# Side chains at the interface between a minibinder and a DUF3293 protein

The target was a DUF3293 domain-containing protein from Burkholderiales.

Target sequence: MIIESIIDAGLQQSYRKTRYKVFGDKPLTLKVGEACPALAALHKRHCVDCSAFITACNPFGEDAGDIVNAERHADLGRELGHRSLASIEGLGEHPTNGWSGEASYVVFGLTLEAAKTLGSRLEQNAIVWTGADCVPELVLLR

Starting minibinder sequence: QSKLSPEQRKAFEKLKAEAEEDPSASVFRFALVFELSRRGPTQEQLDEMEALVREAFKGDPKLLEMAEKVFKQFSERLSQ

In silico complex, binder last:
């Protein structure tokens, strides 16, 4: 029998507590499991019905430091631009650990499978994907 | 005799204003790392920016400790 995920319950709980901030001219915050009408408005504005909140920081959940994380974040931004994927800068922020914030993007129009592929290639433990119901979903990649 | 470019000074003033209105340490760190990464500062510019941050946030030792770690990382990169 294969274990469904190697990500322990404590880490999964940490992801569920995280505030997923989306910057831009109308900032909003996502929480896993809580409907987000402001995100629904953004989906409509971009003519999509889904989005993914994805970071390139801290591969495998291990602190890579600010320099490496900034390089990975910039590389992801260039990839998104090359692929013509609309995105907005974001930050995953833990409520009790201010040092654990991770630079991120909300990427519009990524299907769940495309988002999982991207997150896995970026060596991430999880992504947050939101479909038509506008309820952000934690998606474990390992 | 400032060593900072006009763009770097403007970025610092924006970072300061945002931190005064919303003192989230993660947002401040992200903004600081972003500006230092995109501008490619010289060591003299890093030193001046660190001095400005220390003066602006001298009442917030936890924020200053975090900022010191960021500046140290960038200074070490330049010495490579």
């Amino acid at each position: 029998m294969i274990i469904e995920s190697i990500i322990d319950a404590g880490l999964q709980q940490s992801y569920r507590k995280t505030r997923y901030k989306v910057f831009g001219d109308k900032p909003l915050t996502l929480k896993v499991g809580e409907a987000c009408p402001a995100l629904a408005a953004l989906h409509k504005r971009h003519c999509v019905d889904c989005s993914a909140f994805i970071t390139a920081c801290n591969p495998f959940g291990e602190d890579a430091g600010d320099i490496v994380n900034a390089e990975r974040h910039a590389d992801l931004g260039r990839e998104l631009g090359h692929r013509s994927l609309a995105s907005i800068e974001g930050l995953g922020e833990h409520p009790t650990n201010g040092w654990s914030g991770e630079a991120s993007y909300v990427v519009f129009g990524l299907t769940l499978e495309a988002a999982k592929t991207l997150g896995s290639r970026l060596e991430q433990n999880a992504i947050v994907w939101t479909g038509a119901d506008c309820v952000p979903e934690l998606v474990l990649l390992r | 005799q400032s060593k900072l470019s006009p763009e770097q000074r403007k970025a610092f003033e924006k970072l300061k204003a945002e931190a005064e209105e919303d003192p989230s340490a993660s947002v401040f760190r992200f903004a600081l790392v972003f500006e230092l990464s995109r501008r490619g500062p010289t060591q003299e510019q890093l030193d001046e920016m660190e001095a400005l941050v220390r003066e602006a946030f001298k009442g917030d030792p936890k924020l200053l400790e975090m900022a010191e770690k960021v500046f140290k990382q960038f200074s070490e990169r330049l010495s490579q």

All structures and effects on binding described here were predicted by computation, and none was measured.

## Helix 2 and the loop before it

The first mutant, Ser24→His/Val33→Tyr, was predicted to bind far worse than the starting design, which served as the template. The binder's Ser24, in the loop before helix 2, had hydrogen-bonded to target Glu93, while Val33, on the helix itself, had rested against target Asp66. The mutant could not be placed on the target with confidence. Both new side chains were bulkier, so crowding was plausible, but neither substitution could be blamed individually.

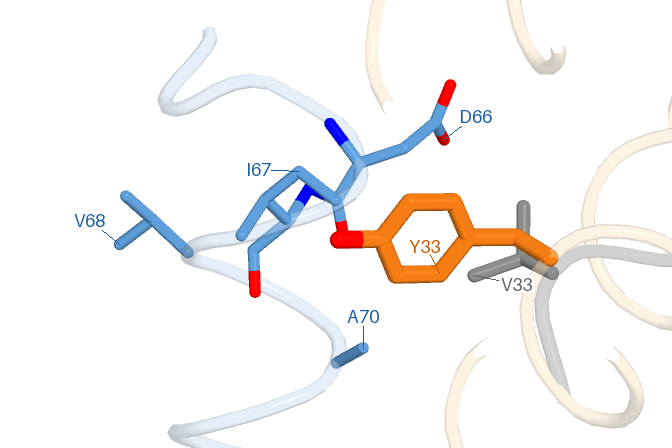
Val33→Tyr, with the mutant laid onto the template's pose, showing the old side chain in gray, the new one in orange and target Asp66, Ile67, Val68 and Ala70 in blue. Throughout, dashed lines are the polar contacts of just the one model drawn; the text goes by what most predictions agree on, which may be fewer bonds.

Ser26→Thr, on helix 2, greatly reduced predicted binding. The serine had nestled against target Glu93, hydrogen-bonding to it and to the backbone of target Gly98. With threonine, no reliable binding arrangement emerged. Because threonine keeps the hydroxyl and adds a methyl branch close to the main chain, the result suggested a site with little spare room.

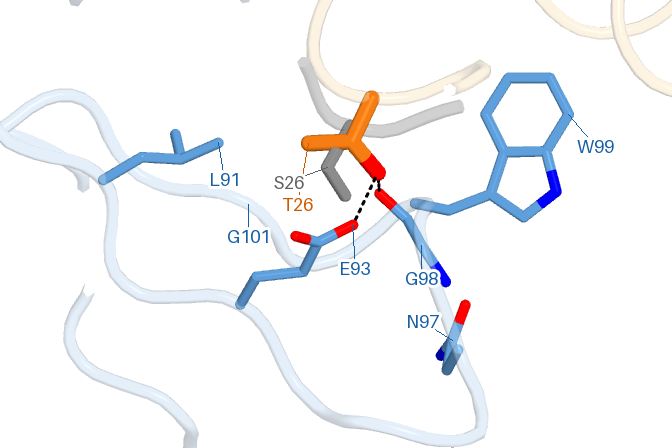
Ser26→Thr among target Leu91, Glu93, Asn97, Gly98, Trp99 and Gly101.

## Helix 4 opposite target Asp66, Ile67 and Glu71

The mutant Arg77→Trp came out behind the template in the prediction. On binder helix 4, Arg77 had lain against target Ile67 and formed a salt bridge with target Glu71. The mutant's placement was too uncertain to assign new contacts. Tryptophan offers ample nonpolar surface but no positive charge, so losing the pairing with Glu71 was a likely cost.

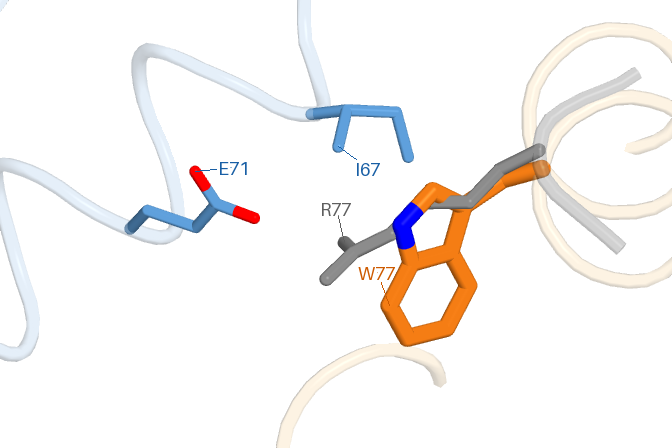
Arg77→Trp beside target Ile67 and Glu71.

With Phe74→Leu, about a turn earlier on the same helix, the binder was predicted to bind much worse. The phenylalanine ring had made a hydrophobic contact with target Ile67, whereas the leucine mutant gave no dependable model of the complex. Leucine is also hydrophobic, so nonpolar character alone appeared insufficient here.

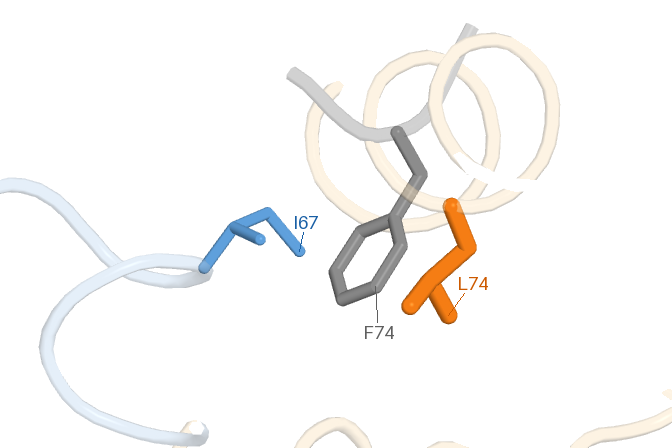
Phe74→Leu next to target Ile67.

Gln73→Asp reduced predicted binding. The glutamine, also on helix 4, had leaned on target Asp66 and hydrogen-bonded to both its backbone and its side chain. Aspartate lost those contacts and brought a negative charge close to that of Asp66. An amide can donate hydrogen bonds to a carboxylate, while another carboxylate repels it, which probably accounted for the decline.

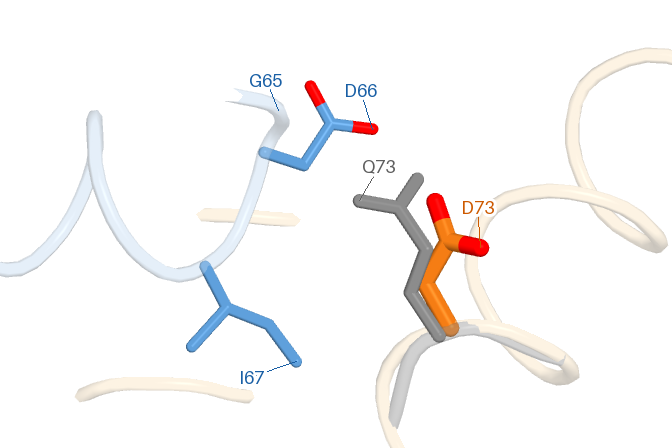
Gln73→Asp with target Gly65, Asp66 and Ile67.

## Nonpolar contacts around target Leu91 and Ile67

The double mutant Val27→Asn/Arg77→Leu fell far behind the template in the prediction. Binder Val27, on helix 2, had touched Leu91 on a target strand, and Arg77 had engaged target Ile67 and Glu71. No trustworthy arrangement was found for the mutant. Asparagine put a polar group at a nonpolar contact, and leucine, like tryptophan before it, could not form a salt bridge. Either change, or both, could have been responsible.

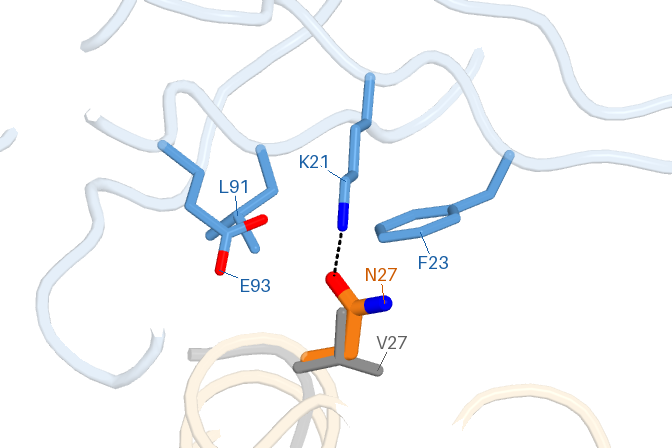
Val27→Asn near target Lys21, Phe23, Leu91 and Glu93.

Phe74→Ala was predicted to bind worse than the template. Where the ring had met target Ile67, the short alanine made no lasting contact with the target, so lost hydrophobic packing was the likely cause. The penalty was nevertheless smaller than with leucine, an order that the contacts did not explain.

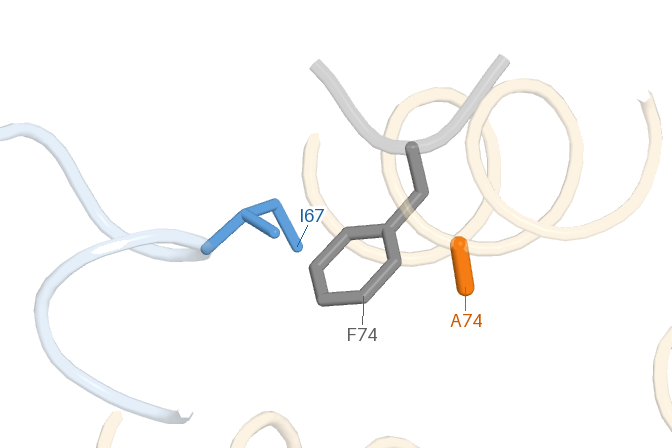
Phe74→Ala opposite target Ile67.

For Val33→Tyr/Arg77→Tyr, predicted binding was sharply reduced. The substitutions replaced the valine lying against target Asp66 and the arginine spanning target Ile67 and Glu71, and the resulting complex was too uncertain to interpret. Tryptophan, leucine and tyrosine had each removed the charge at binder position 77, consistent with a role for the salt bridge. Tyr33 had appeared only alongside other substitutions, so its own effect remained unknown.

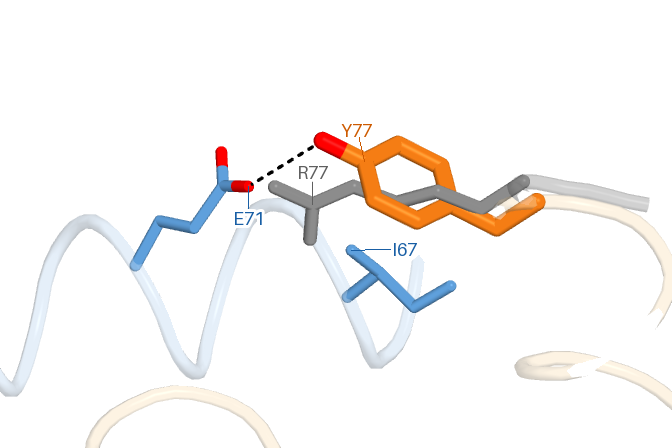
Arg77→Tyr alongside target Ile67 and Glu71.

## The target's Trp99 loop and neighbouring strands

Met66→Phe, on binder helix 4, came out behind in the prediction. Methionine had lain against target Trp99, and phenylalanine did so too. Elsewhere, binder Arg29 gained a hydrogen bond to the backbone of target Gly101, and binder Phe34 came against target His73. These contacts did not account for the loss, although flexible methionine may have fitted the tryptophan more comfortably than a rigid ring.

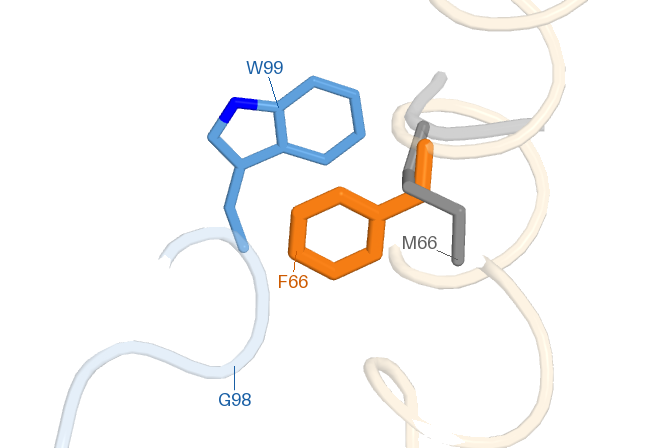
Met66→Phe by target Gly98 and Trp99.

Phe30→Tyr, on binder helix 2, improved predicted binding. The phenylalanine had sat on a hydrophobic patch formed by Phe23, Leu91 and Ala103 of the target's strands. Tyrosine preserved all of that packing and added a hydrogen bond to target Glu89. Since the two side chains differ only by a hydroxyl, the gain most likely came from reaching a polar partner at the edge of the patch while the ring kept its place. This mutant became the template.

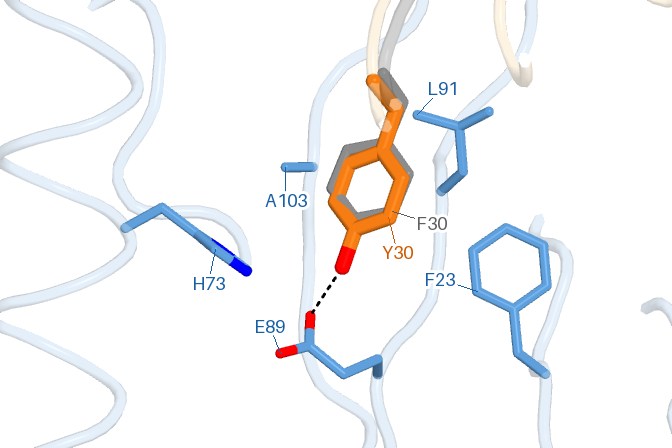
Phe30→Tyr amid target Phe23, His73, Glu89, Leu91 and Ala103.

## Polar contacts with target Asp66, Glu93 and the loop backbone

Arg29→Met was predicted to bind far worse than the Tyr30 template. From helix 2, the arginine had linked separate parts of the target, forming a salt bridge with Asp66 and a hydrogen bond to the backbone of Trp99. How the methionine mutant would sit on the target was left unresolved. Methionine is long and flexible but has neither a charge nor a side-chain hydrogen-bond donor, so it presumably could not maintain that link.

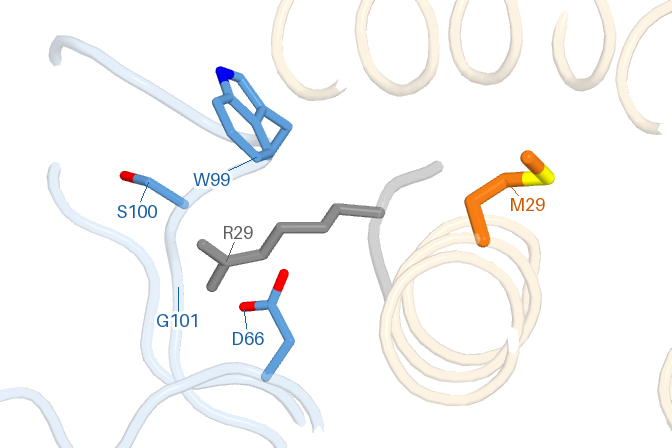
Arg29→Met with target Asp66, Trp99, Ser100 and Gly101.

Ser26→His left the binder far behind the template in the prediction. Serine had fitted against target Glu93 and Gly98, hydrogen-bonding to the former and to the backbone of the latter. Histidine still touched both, spread onto target Trp99, Ser100 and Gly101, and bonded to the backbones of Asn97 and Gly98, but lost the hydrogen bond to Glu93. Taken with the threonine result, the wider contact may have reflected a side chain too large for its space.

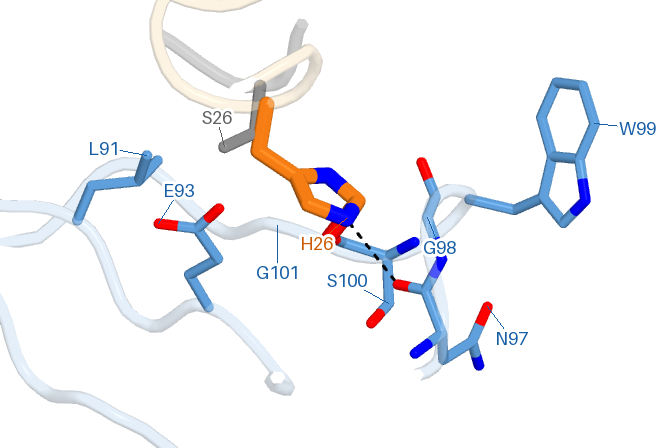
Ser26→His with target Leu91, Glu93 and the stretch from Asn97 to Gly101.

Predicted binding was also greatly reduced by Glu20→Arg/Arg29→Lys. Position 20, on binder helix 1, had no persistent contact with the target before or after. Lys29 lay against target Asp66 and retained the salt bridge, but the hydrogen bond to the Trp99 backbone disappeared. Arginine's broad guanidinium group may serve both partners in a way that lysine's amine cannot. An indirect effect of the charge reversal at position 20 could not be excluded.

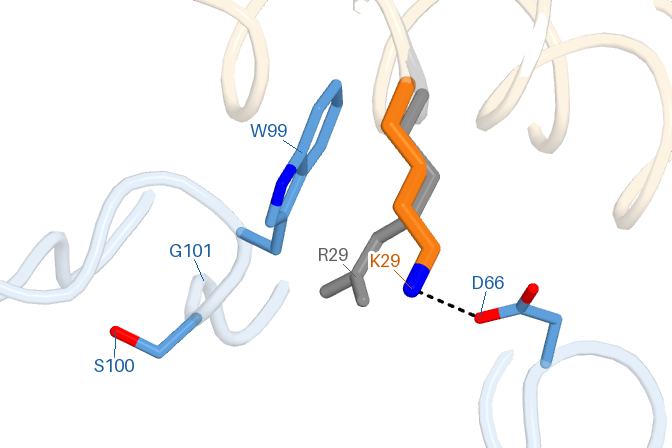
Arg29→Lys near target Asp66, Trp99, Ser100 and Gly101.

The mutant Ser26→Asn/Gln73→Lys was predicted to bind much worse. Asn26 kept the contact and hydrogen bond with target Glu93, but exchanged the interactions with Gly98 for packing and backbone hydrogen bonds at Trp99 and Ser100. Lys73 only grazed target Asp66, losing the glutamine's hydrogen bonds despite its complementary charge. Binder Phe34 also gained contact with target His73. Extra bulk at position 26 and the missing amide at position 73 were both plausible costs, and they could not be separated.

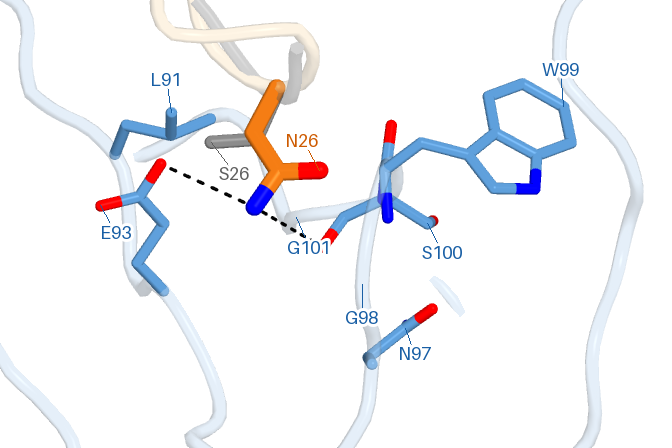
Ser26→Asn beside target Leu91, Glu93 and residues Asn97 through Gly101.

With Arg29→Trp/Val70→Arg, predicted binding dropped steeply. Binder Arg29 had joined target Asp66 to the Trp99 backbone, while Val70, on helix 4, had only brushed Asp66. The mutant had no well-defined position on the target. Supplying an arginine from helix 4 apparently did not make up for removing the one on helix 2, though either large new side chain might also have obstructed the interface.

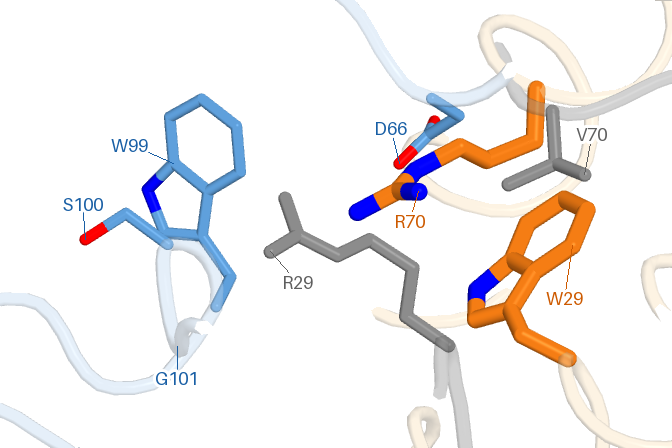
Arg29→Trp/Val70→Arg, with the mutant laid onto the template's pose, beside target Asp66, Trp99, Ser100 and Gly101.

## Around target Trp99 and His73

Ser26→Ala/Lys62→Tyr came out ahead of the template in the prediction. Ala26 stayed against target Glu93 but gave up the serine's hydrogen bonds and its contact with Gly98. On helix 4, Lys62 had made no stable contact, whereas Tyr62 settled against target Trp99. Binder Glu65 and Lys69 now met that tryptophan as well.

Fuller enclosure of Trp99 offered a reasonable explanation, although neither substitution was tested alone. Alanine was also the only replacement at position 26 smaller than serine, which suggested that compactness mattered more there than hydrogen bonding. Both substitutions joined Tyr30 in the template.

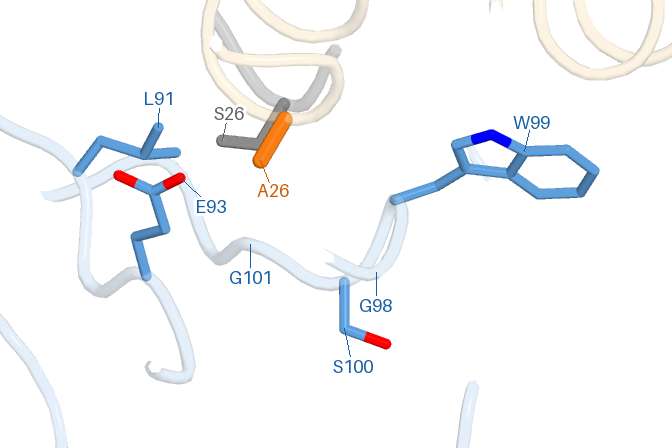
Ser26→Ala among target Leu91, Glu93, Gly98, Trp99, Ser100 and Gly101.

The mutant Gln1→Ser/Phe34→Met was predicted to bind better than this updated template. Neither residue at the binder's N-terminus engaged the target consistently. On helix 2, Phe34 had made only glancing contact with target Glu89, while Met34 lay against Ala70 and His73 on a target helix. The flexible, nonpolar methionine probably adapted more readily to that surface, but its contribution was not isolated from that of Ser1. Both substitutions were kept.

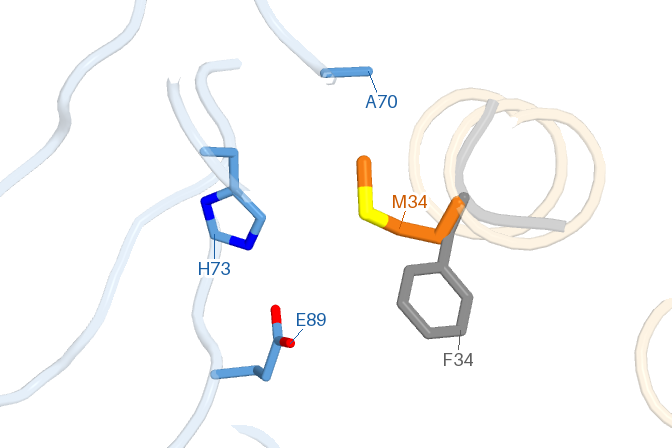
Phe34→Met with target Ala70, His73 and Glu89.

## The interface as a whole

The best design overall carried Gln1→Ser/Ser26→Ala/Phe30→Tyr/Phe34→Met/Lys62→Tyr. It was predicted to bind far better than the starting design, and its interface was modelled with confidence.

Final minibinder sequence: SSKLSPEQRKAFEKLKAEAEEDPSAAVFRYALVMELSRRGPTQEQLDEMEALVREAFKGDPYLLEMAEKVFKQFSERLSQ

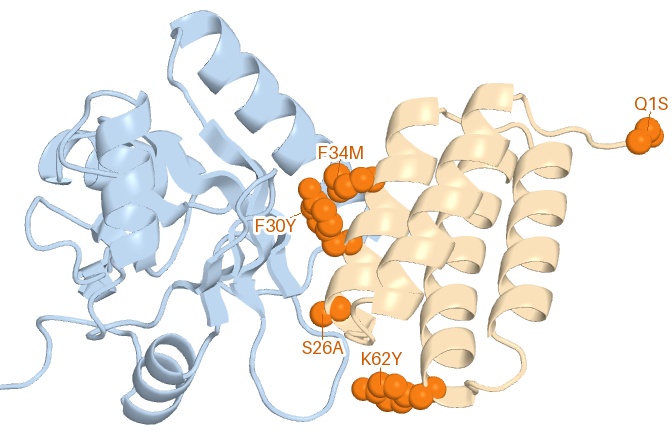
The whole final complex, with the target in pale blue, the binder in pale orange and the side chains that differ from the start as orange spheres.

On binder helix 2, the predictions favored arginine at position 29, reaching both target Asp66 and the Trp99 backbone, and tyrosine at position 30, covering target Phe23, Leu91 and Ala103 while hydrogen-bonding to Glu89. That tyrosine was the only improvement traced to a single substitution. The best design also had a very small residue at position 26, against target Glu93 and Trp99, and a flexible nonpolar one at position 34, against target Ala70 and His73. In the preceding loop, binder Asp22 formed a salt bridge with target Lys21, and Ser24 kept its hydrogen bond to target Glu93.

On helix 4, the predictions favored surrounding target Trp99 with the binder's Tyr62, Glu65, Met66 and Lys69, with Tyr62 also bonding to the Gly98 backbone in the final model. Farther along, they favored a glutamine amide at position 73 for target Asp66, a phenylalanine ring at position 74 for target Ile67, and a long, positively charged arginine at position 77 for target Ile67 and Glu71.

The changes to avoid, as far as the predictions showed, were side chains larger than serine at binder position 26, replacement of Arg29 or Arg77, a negative charge at position 73, smaller aliphatic residues at position 74 and phenylalanine at position 66. His24, Asn27, Tyr33, Arg20, Arg70 and Lys73 appeared only in double mutants with reduced predicted binding, so the case against each was weaker. Overall, the predictions favored keeping the binder's salt bridges and aromatic packing intact while extending contact onto the adjacent target surface.